# Mutating a minibinder against a HEPN domain protein

The target is a MAE-28990/MAE-18760-like HEPN domain-containing protein from Betaproteobacteria.

Target sequence: MSQVQLTDDLLSQRSIEITAYLNFLKVAVERRAVLSAKDGELQLALTLELTHTLKANLVLLLYSAMEATLVQLLDEMHDAIGANCSSADALNAQLLRVVLRTVKKDAKSTVLSSASPLHTSLFRYWMDDWKSRTSGKDKRVDGISGSVDSLVFYEQLKKFGVVAQTPNDRPPAHLTDAALQKVKTNRNELAHGEKSFTDLGRDLSVPTLEVDSLAVFDTLRKIAAEVDGYLQSRRYLAQPPALAAPAVAAAA

Starting binder: MAASWSALSARERDRIIALIVIELWDPDDILSSLDGSSSDLIVPSLEELARKLEEHSPEIDRLTGEAS

Predicted structure:
Amino acid sequence: MSQVQLTDDLLSQRSIEITAYLNFLKVAVERRAVLSAKDGELQLALTLELTHTLKANLVLLLYSAMEATLVQLLDEMHDAIGANCSSADALNAQLLRVVLRTVKKDAKSTVLSSASPLHTSLFRYWMDDWKSRTSGKDKRVDGISGSVDSLVFYEQLKKFGVVAQTPNDRPPAHLTDAALQKVKTNRNELAHGEKSFTDLGRDLSVPTLEVDSLAVFDTLRKIAAEVDGYLQSRRYLAQPPALAAPAVAAAA
Amino acid sequence: MAASWSALSARERDRIIALIVIELWDPDDILSSLDGSSSDLIVPSLEELARKLEEHSPEIDRLTGEAS
């Protein structure tokens, strides 16, 4: 069973949504469709400027899928770790550093004044800090909004020990694609007002958008599979089980 | 004191972790220095680390569950 099922479901749903949008773009742009009223008496041609805007909007849909995937993966990682661990001294070295960096915020007095053992208090604080960042409002994580690309995925996965630091400190080839950087850059140009939707859409083609969309989802699925393998093997622990033994043994 | 993080006992690691929390030290600076991976980081000397562990010994004992 996938340990990142909510992420898998998210990717499936967003892939369906974007495929439907791409099929619409093929008709609207490449077939030069017109809109007509139900009875066929009113027909409106889609202006060239509107078709540019519609093409640019796919960039927003793709970026939204990228950012939502990262946030959901991080949330599922925290949930899986929290279900199988309760103490910071059980964590691998990469995660212990993450936990200690989290405490440097305004939490020192909470951890140091707790009646619980230090490693339990550190772990609890780390989990509570994550939950407070993702609770209720819009599930935004500081330092991620607007920046998500292959490098940010790699940096987050490296922090948990999902992937090792590579020789050049760049994402492994199987977990990266230039399309993620391109989508991020184009989205930021729209968000910062550097380009209008029409300006950006003028330079986009439907065939290229389709190739980029496929590359984005292929890469996101590979990243999710990497995280799933990490969670299945419990590599967040300092001493992971040798065979990834099922949790049934712990119930005894 | 041992010269590297991996050579420390579990007890010694716990006491250094407690000290990092007490002093609000950067864990990357401290752990990298103990592993010998870089001399470019701002880290205390091994002598200063030992002094700080002794200075905070009662609080570290409490945090690590060794207080009597």
């Amino acid at each position: 069973m996938s340990q990142v099922q909510l992420t898998d479901d998210l990717l499936s749903q967003r892939s369906i949504e974007i495929t439907a949008y791409l099929n619409f773009l093929k008709v609207a742009v490449e077939r030069r469709a017109v809109l007509s009223a139900k009875d066929g008496e009113l027909q409106l041609a889609l202006t060239l400027e509107l078709t540019h805007t519609l093409k640019a909007n796919l960039v927003l849909l793709l970026y939204s899928a990228m950012e939502a995937t990262l946030v959901q993966l991080l949330d599922e990682m925290h949930d899986a770790i929290g279900a199988n661990c309760s103490s910071a001294d059980a964590l691998n070295a990469q995660l212990l550093r993450v936990v200690l960096r989290t405490v440097k915020k305004d939490a020192k007095s909470t951890v140091l004044s707790s009646a619980s053992p230090l490693h339990t208090s550190l772990f609890r604080y780390w989990m509570d800090d994550w939950k407070s960042r993702t609770s209720g409002k819009d599930k935004r994580v500081d330092g991620i909004s607007g920046s998500v690309d292959s490098l940010v995925f790699y940096e987050q996965l490296k922090k948990f020990g999902v992937v090792a630091q590579t020789p050049n400190d760049r994402p492994p080839a199987h977990l990266t694609d230039a399309a993620l950087q391109k989508v991020k850059t184009n989205r930021n140009e729209l968000a910062h007002g550097e380009k209008s939707f029409t300006d950006l859409g003028r330079d986009l083609s439907v065939p290229t958008l389709e190739v980029d969309s496929l590359a984005v989802f292929d890469t996101l699925r590979k990243i999710a599979a990497e995280v799933d393998g990490y969670l299945q093997s419990r590599r967040y622990l300092a001493q992971p089980p040798a065979l990834a033994a099922p949790a049934v043994a712990a119930a005894a | 004191m041992a010269a590297s993080w991996s050579a420390l006992s579990a007890r010694e690691r716990d006491r250094i972790i407690a000290l990092i929390v007490i002093e609000l030290w950067d864990p990357d600076d401290i752990l990298s220095s103990l592993d010998g991976s870089s001399s470019d980081l701002i880290v205390p000397s091994l002598e200063e680390l030992a002094r700080k562990l002794e200075e905070h010994s009662p609080e570290i004992d409490r945090l690590t569950g060794e207080a009597s």

All structures and outcomes here are computed predictions rather than measurements, and real binding may differ.

## Step 1: p.Asp28Gln

The binder's Asp28 sits in a loop and forms salt bridges with target Arg97 and Arg101. Is it true that p.Asp28Gln would leave binding unaffected?

Prediction: Yes, essentially unaffected. Gln28 gives up the salt bridges and rests against target Arg101, suggesting that the negative charge is dispensable. The starting design remains the template, the best design so far, on which each mutation is made.

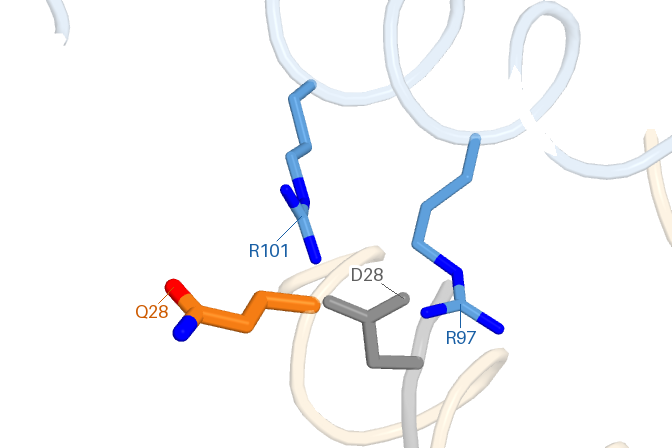
The p.Asp28Gln site, with the old side chain in gray, the new one in orange, and target Arg97 and Arg101 in blue. Each close-up shows one of several predicted models, with close polar atoms joined by dashes; the discussion ignores those that don't recur across predictions.

## Step 2: p.Asp14Arg

Asp14, in the binder's first helix, hydrogen-bonds to target His119 and lies near target Asp89. Does p.Asp14Arg represent an improvement in binding?

Prediction: Yes, a large improvement. Arg14 contacts both residues and forms a salt bridge with target Asp89, probably turning repulsion between like charges into attraction.

The binder also shifts, bringing its Trp5 against target Leu91, Asn92 and Ala93, while binder Ile17, Ile22 and Arg62 lose contacts with target His119, Lys108 and Leu112, respectively. This variant becomes the template.

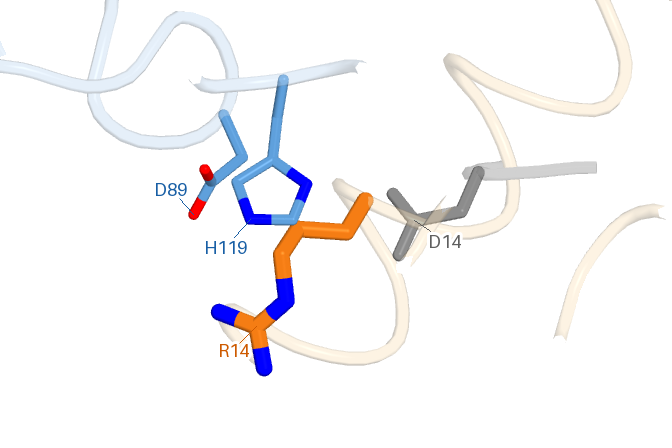
The p.Asp14Arg mutation with target Asp89 and His119.

## Step 3: p.Trp5Gln

The binder's loop residue Trp5 hydrogen-bonds to the backbone of target Leu91 and lies against target Asn92, Ala93 and Leu96. Does p.Trp5Gln compromise binding relative to the template?

Prediction: Yes, it does. Gln5 finds no lasting contact, and contacts elsewhere rearrange. A smaller, polar side chain probably cannot cover the surface that the indole ring does. Trp5 stays.

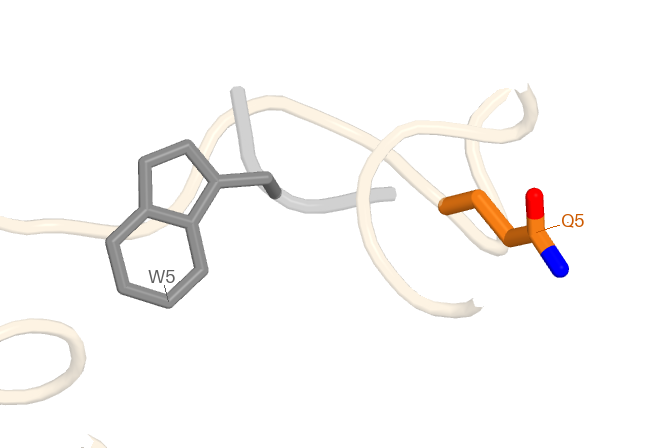
The p.Trp5Gln site, with the old binder overlaid on the new pose and no target residue near enough to draw.

## Step 4: p.Ser38Thr

Ser38 lies in a binder loop without a stable target contact. If we make p.Ser38Thr, do we lose affinity?

Prediction: No, affinity is kept. Thr38 makes no stable contact either, so its extra methyl group seems to matter little. The template is unchanged.

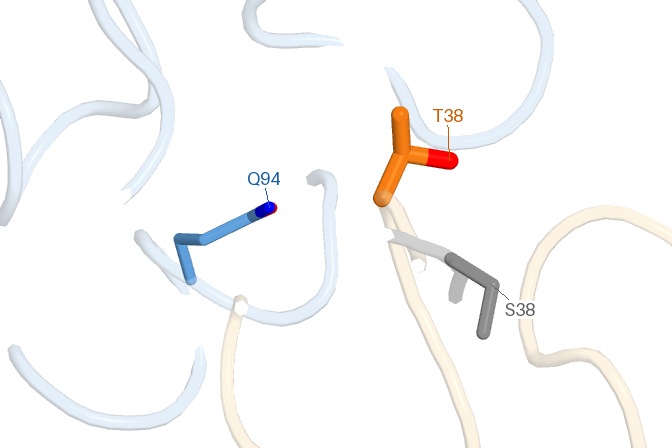
The p.Ser38Thr mutation with target Gln94.

## Step 5: p.Pro58Ala

Pro58, in the binder's second helix, has no regular partner on the target. Hypothetically, would p.Pro58Ala make binding worse or better?

Prediction: Neither. Alanine generally suits a helix better than proline, but Ala58 does not engage the target, which may explain the indifference. The template keeps Pro58.

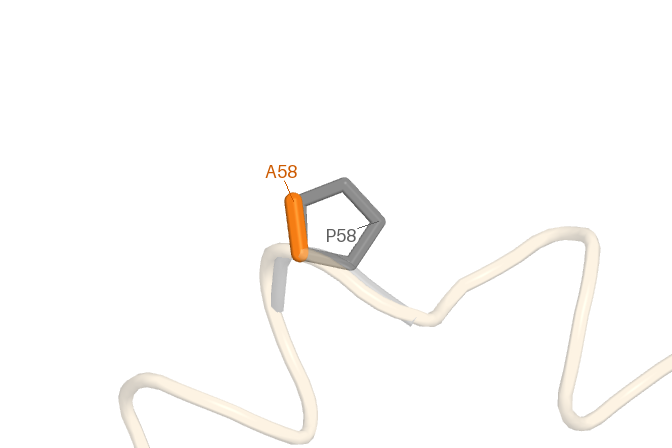
The p.Pro58Ala site, with no target residue close enough to show.

## Step 6: p.Val21Leu

In the binder's first helix, Val21 touches target Leu112 and Leu118 and makes a backbone hydrogen bond to target Lys108. Is it true that p.Val21Leu would leave binding unaffected?

Prediction: Yes, about the same. Leu21 keeps target Leu118 but exchanges its other partners for target Leu122, and binder Asp35 meets target Ala93. This leucine-rich patch appears to accept either hydrophobic side chain. Val21 is retained.

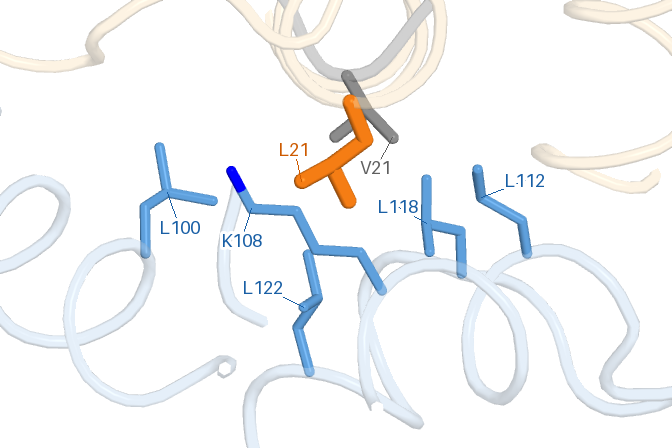
The p.Val21Leu mutation among target Leu100, Lys108, Leu112, Leu118 and Leu122.

## Step 7: p.Ser6Ala

Ser6, in a binder loop, makes a backbone hydrogen bond to target Gln239. Does p.Ser6Ala represent an improvement in binding?

Prediction: No, binding is neither better nor worse. Ala6 keeps the bond, presumably because it does not involve the serine hydroxyl. The mutation is not carried forward.

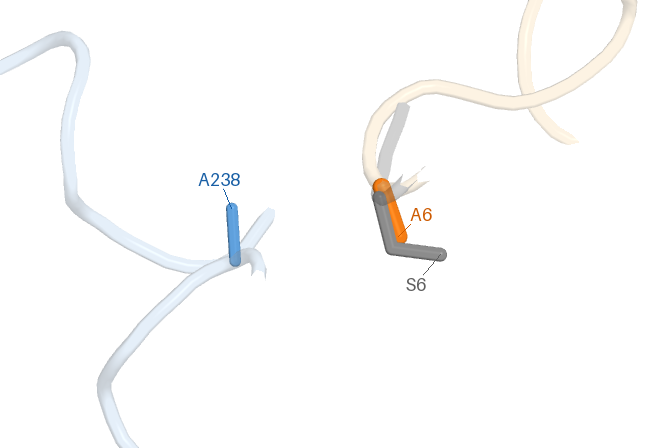
The p.Ser6Ala mutation with target Ala238.

## Step 8: p.Arg14Leu

The binder's helical Arg14 lies against target His119 and pairs with the charge of target Asp89. Does p.Arg14Leu compromise binding relative to the template?

Prediction: Yes, severely. The variant cannot be placed on the target with confidence, so its contacts are unknown. Since both aspartate and leucine fare far worse than arginine, removing the negative charge seems insufficient, and the salt bridge itself probably matters. Arg14 stays.

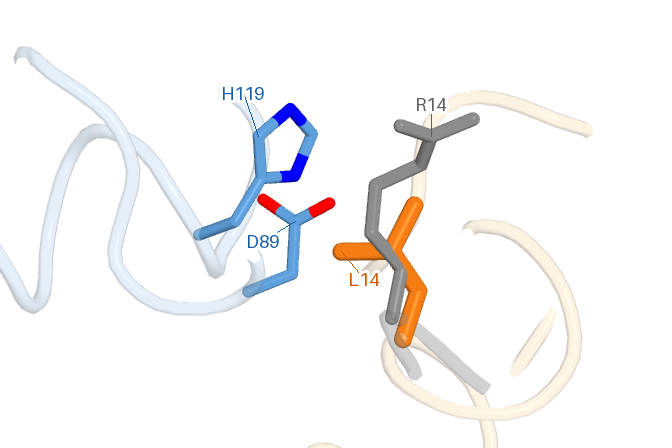
The p.Arg14Leu mutation with target Asp89 and His119.

## Step 9: p.Ala7Ser

The binder's loop residue Ala7 only grazes target Gln239. If we make p.Ala7Ser, do we lose affinity?

Prediction: No, affinity holds. Ser7 has no persistent contact, while binder Leu31 gains a backbone hydrogen bond to target Arg97. There was probably little to lose at position 7, and the template stands.

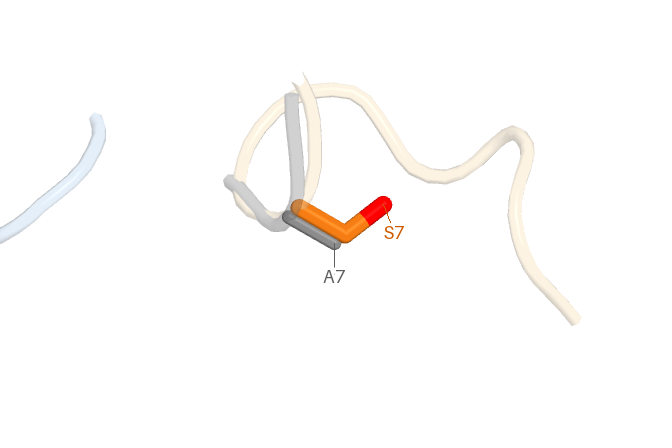
The p.Ala7Ser site, with no target residue within drawing distance.

## Step 10: p.Ala3Leu

Ala3, in the binder's first strand, makes no sustained contact with the target. Hypothetically, would p.Ala3Leu make binding worse or better?

Prediction: Better. Leu3 makes no sustained contact either, so the contacts do not explain the gain. The mutation joins the template.

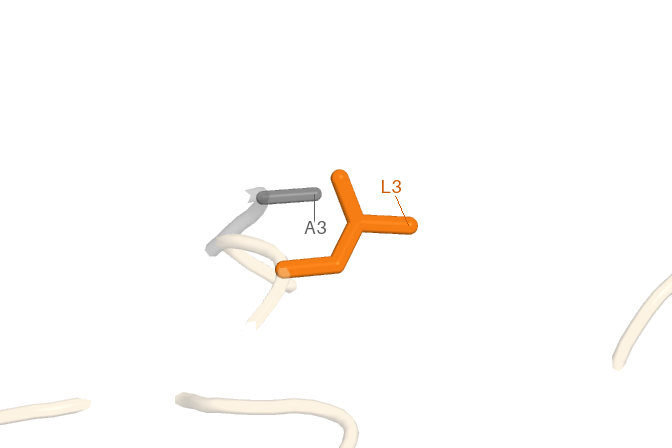
The p.Ala3Leu site, with no target residue near enough to appear.

## Step 11: p.Leu31Met

Leu31 reaches from a binder loop to target Leu96 and Arg97. Is it true that p.Leu31Met would leave binding unaffected?

Prediction: Yes, essentially unchanged. Met31 keeps those partners and adds target Ala93, so either nonpolar side chain seems adequate. The template keeps Leu31.

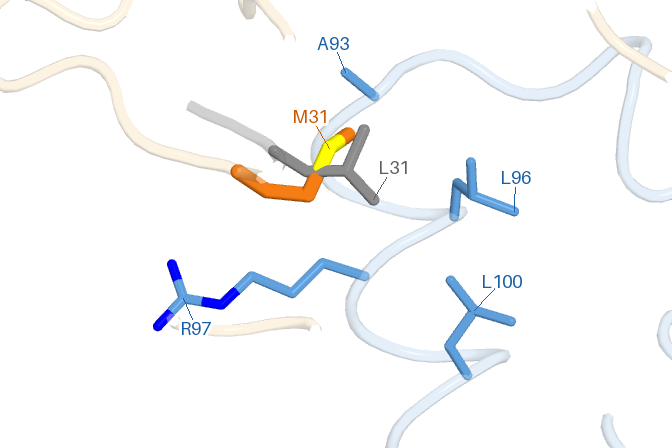
The p.Leu31Met mutation beside target Ala93, Leu96, Arg97 and Leu100.

## Step 12: p.Arg13Thr

Arg13, in the binder's first helix, hydrogen-bonds to the backbone of target Asp89 and touches target Ala238. Does p.Arg13Thr represent an improvement in binding?

Prediction: No, a large regression. Thr13 touches target Asp89 but loses the hydrogen bond and the Ala238 contact. Binder Trp5 also parts from target Asn92, and binder Ile17 from target Ala88. Threonine is probably too short to reproduce arginine's anchoring, so the template keeps Arg13.

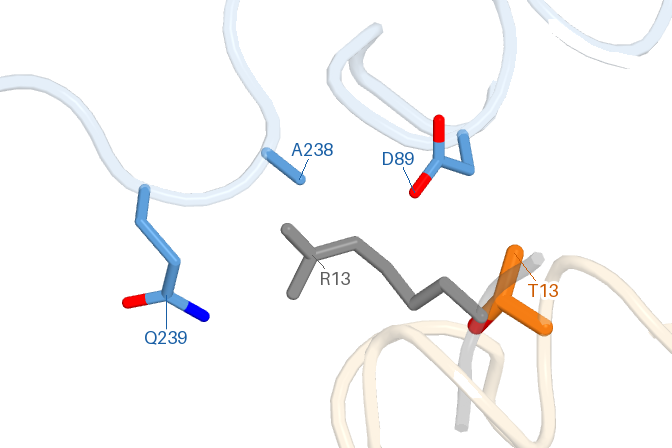
The p.Arg13Thr mutation with target Asp89, Ala238 and Gln239.

## Step 13: p.Trp5Phe

The binder's Trp5 still covers target Asn92, Ala93 and Leu96 and bonds to the backbone of target Leu91. Does p.Trp5Phe compromise binding relative to the template?

Prediction: Yes, binding weakens. Phe5 retains only target Leu96. Elsewhere, binder Ser6 meets target Ala238 and binder Ile17 leaves target Ala88.

Phenylalanine offers a ring and glutamine a hydrogen-bond donor, yet both fall short. The site likely favors tryptophan for combining a broad ring with a donor, and Trp5 is retained.

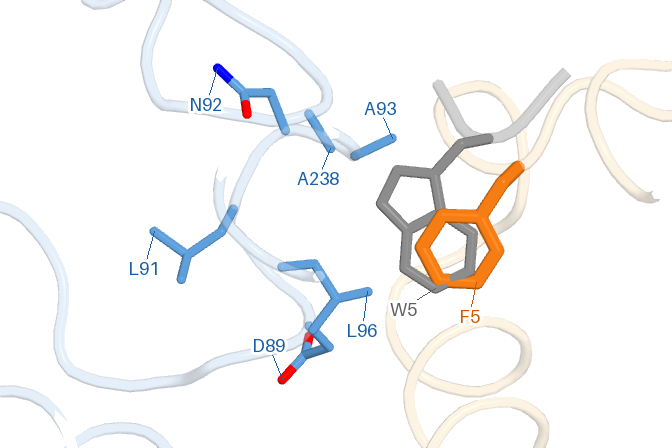
The p.Trp5Phe mutation among target Asp89, Leu91, Asn92, Ala93, Leu96 and Ala238.

## Step 14: p.Ile17Leu

Ile17, in the binder's first helix, nestles against target Ala88, Asp89 and Leu96. If we make p.Ile17Leu, do we lose affinity?

Prediction: No, affinity is about the same. Leu17 keeps those partners and adds target His119 and Leu122. Binder Trp5 also reaches target Asp89, and binder Asp26 forms a salt bridge with target Lys104. Extra contacts need not raise predicted affinity, perhaps because both isomers bury similar surface. Ile17 stays.

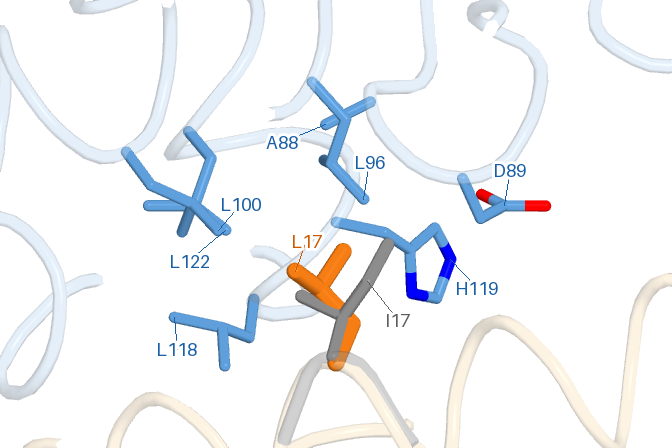
The p.Ile17Leu mutation with target residues including Ala88, Asp89, Leu96, His119 and Leu122.

## Step 15: p.Leu34Gly

Leu34 sits in a binder loop with no consistent hold on the target. Hypothetically, would p.Leu34Gly make binding worse or better?

Prediction: Better. Gly34 forms a backbone-to-backbone hydrogen bond with target Gln165. Binder Ser33 also hydrogen-bonds to that glutamine, and binder Asp40 settles against target Ala93. Glycine's flexibility may let the loop take a shape that leucine disfavors. The mutation enters the template.

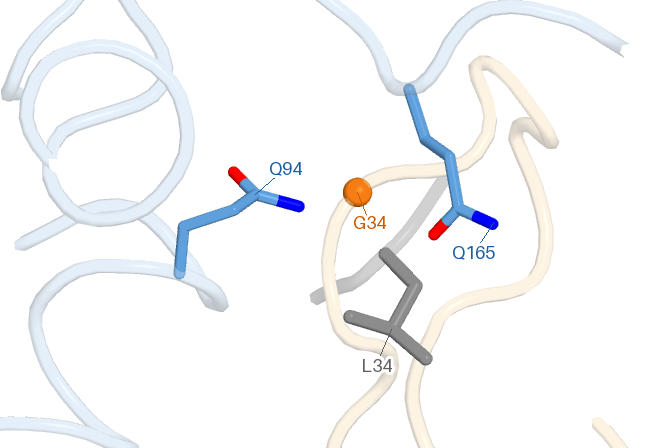
The p.Leu34Gly mutation with target Gln94 and Gln165.

## The design with p.Ala3Leu, p.Asp14Arg and p.Leu34Gly

The best design overall carries these three mutations. It is predicted to bind far better than the start, with a confidently modelled interface.

Final binder: MALSWSALSARERRRIIALIVIELWDPDDILSSGDGSSSDLIVPSLEELARKLEEHSPEIDRLTGEAS

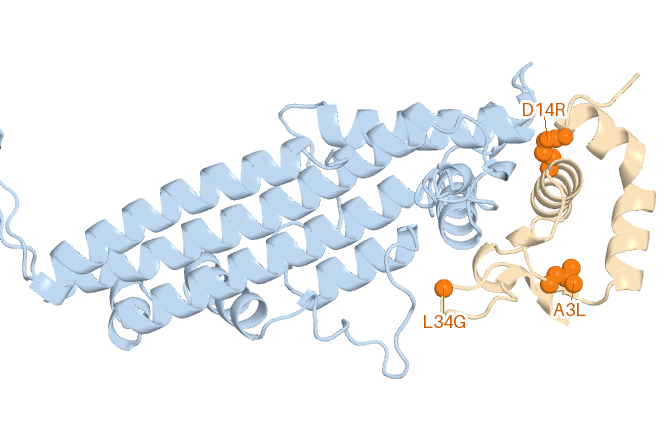
The whole final complex, with the target in pale blue, the binder in pale orange and side chains that differ from the start as orange spheres.

## What this target wants from a binder

The predictions most strongly favor arginines at binder positions 13 and 14, the first bonding to the backbone of target Asp89 and the second pairing with its charge. They also favor tryptophan at binder position 5, spanning target Leu91, Asn92, Ala93 and Leu96, and glycine at 34, whose backbone meets target Gln165. Leucine at binder position 3 helps for reasons that remain unclear.

Binder positions 17, 21 and 31 carry hydrophobic contacts with target leucines and tolerate the similar nonpolar side chains tried. The salt bridges of binder Asp28 appear optional.

For predicted binding, the choices to avoid in the binder are aspartate or leucine at position 14, threonine at 13, and glutamine or phenylalanine at 5.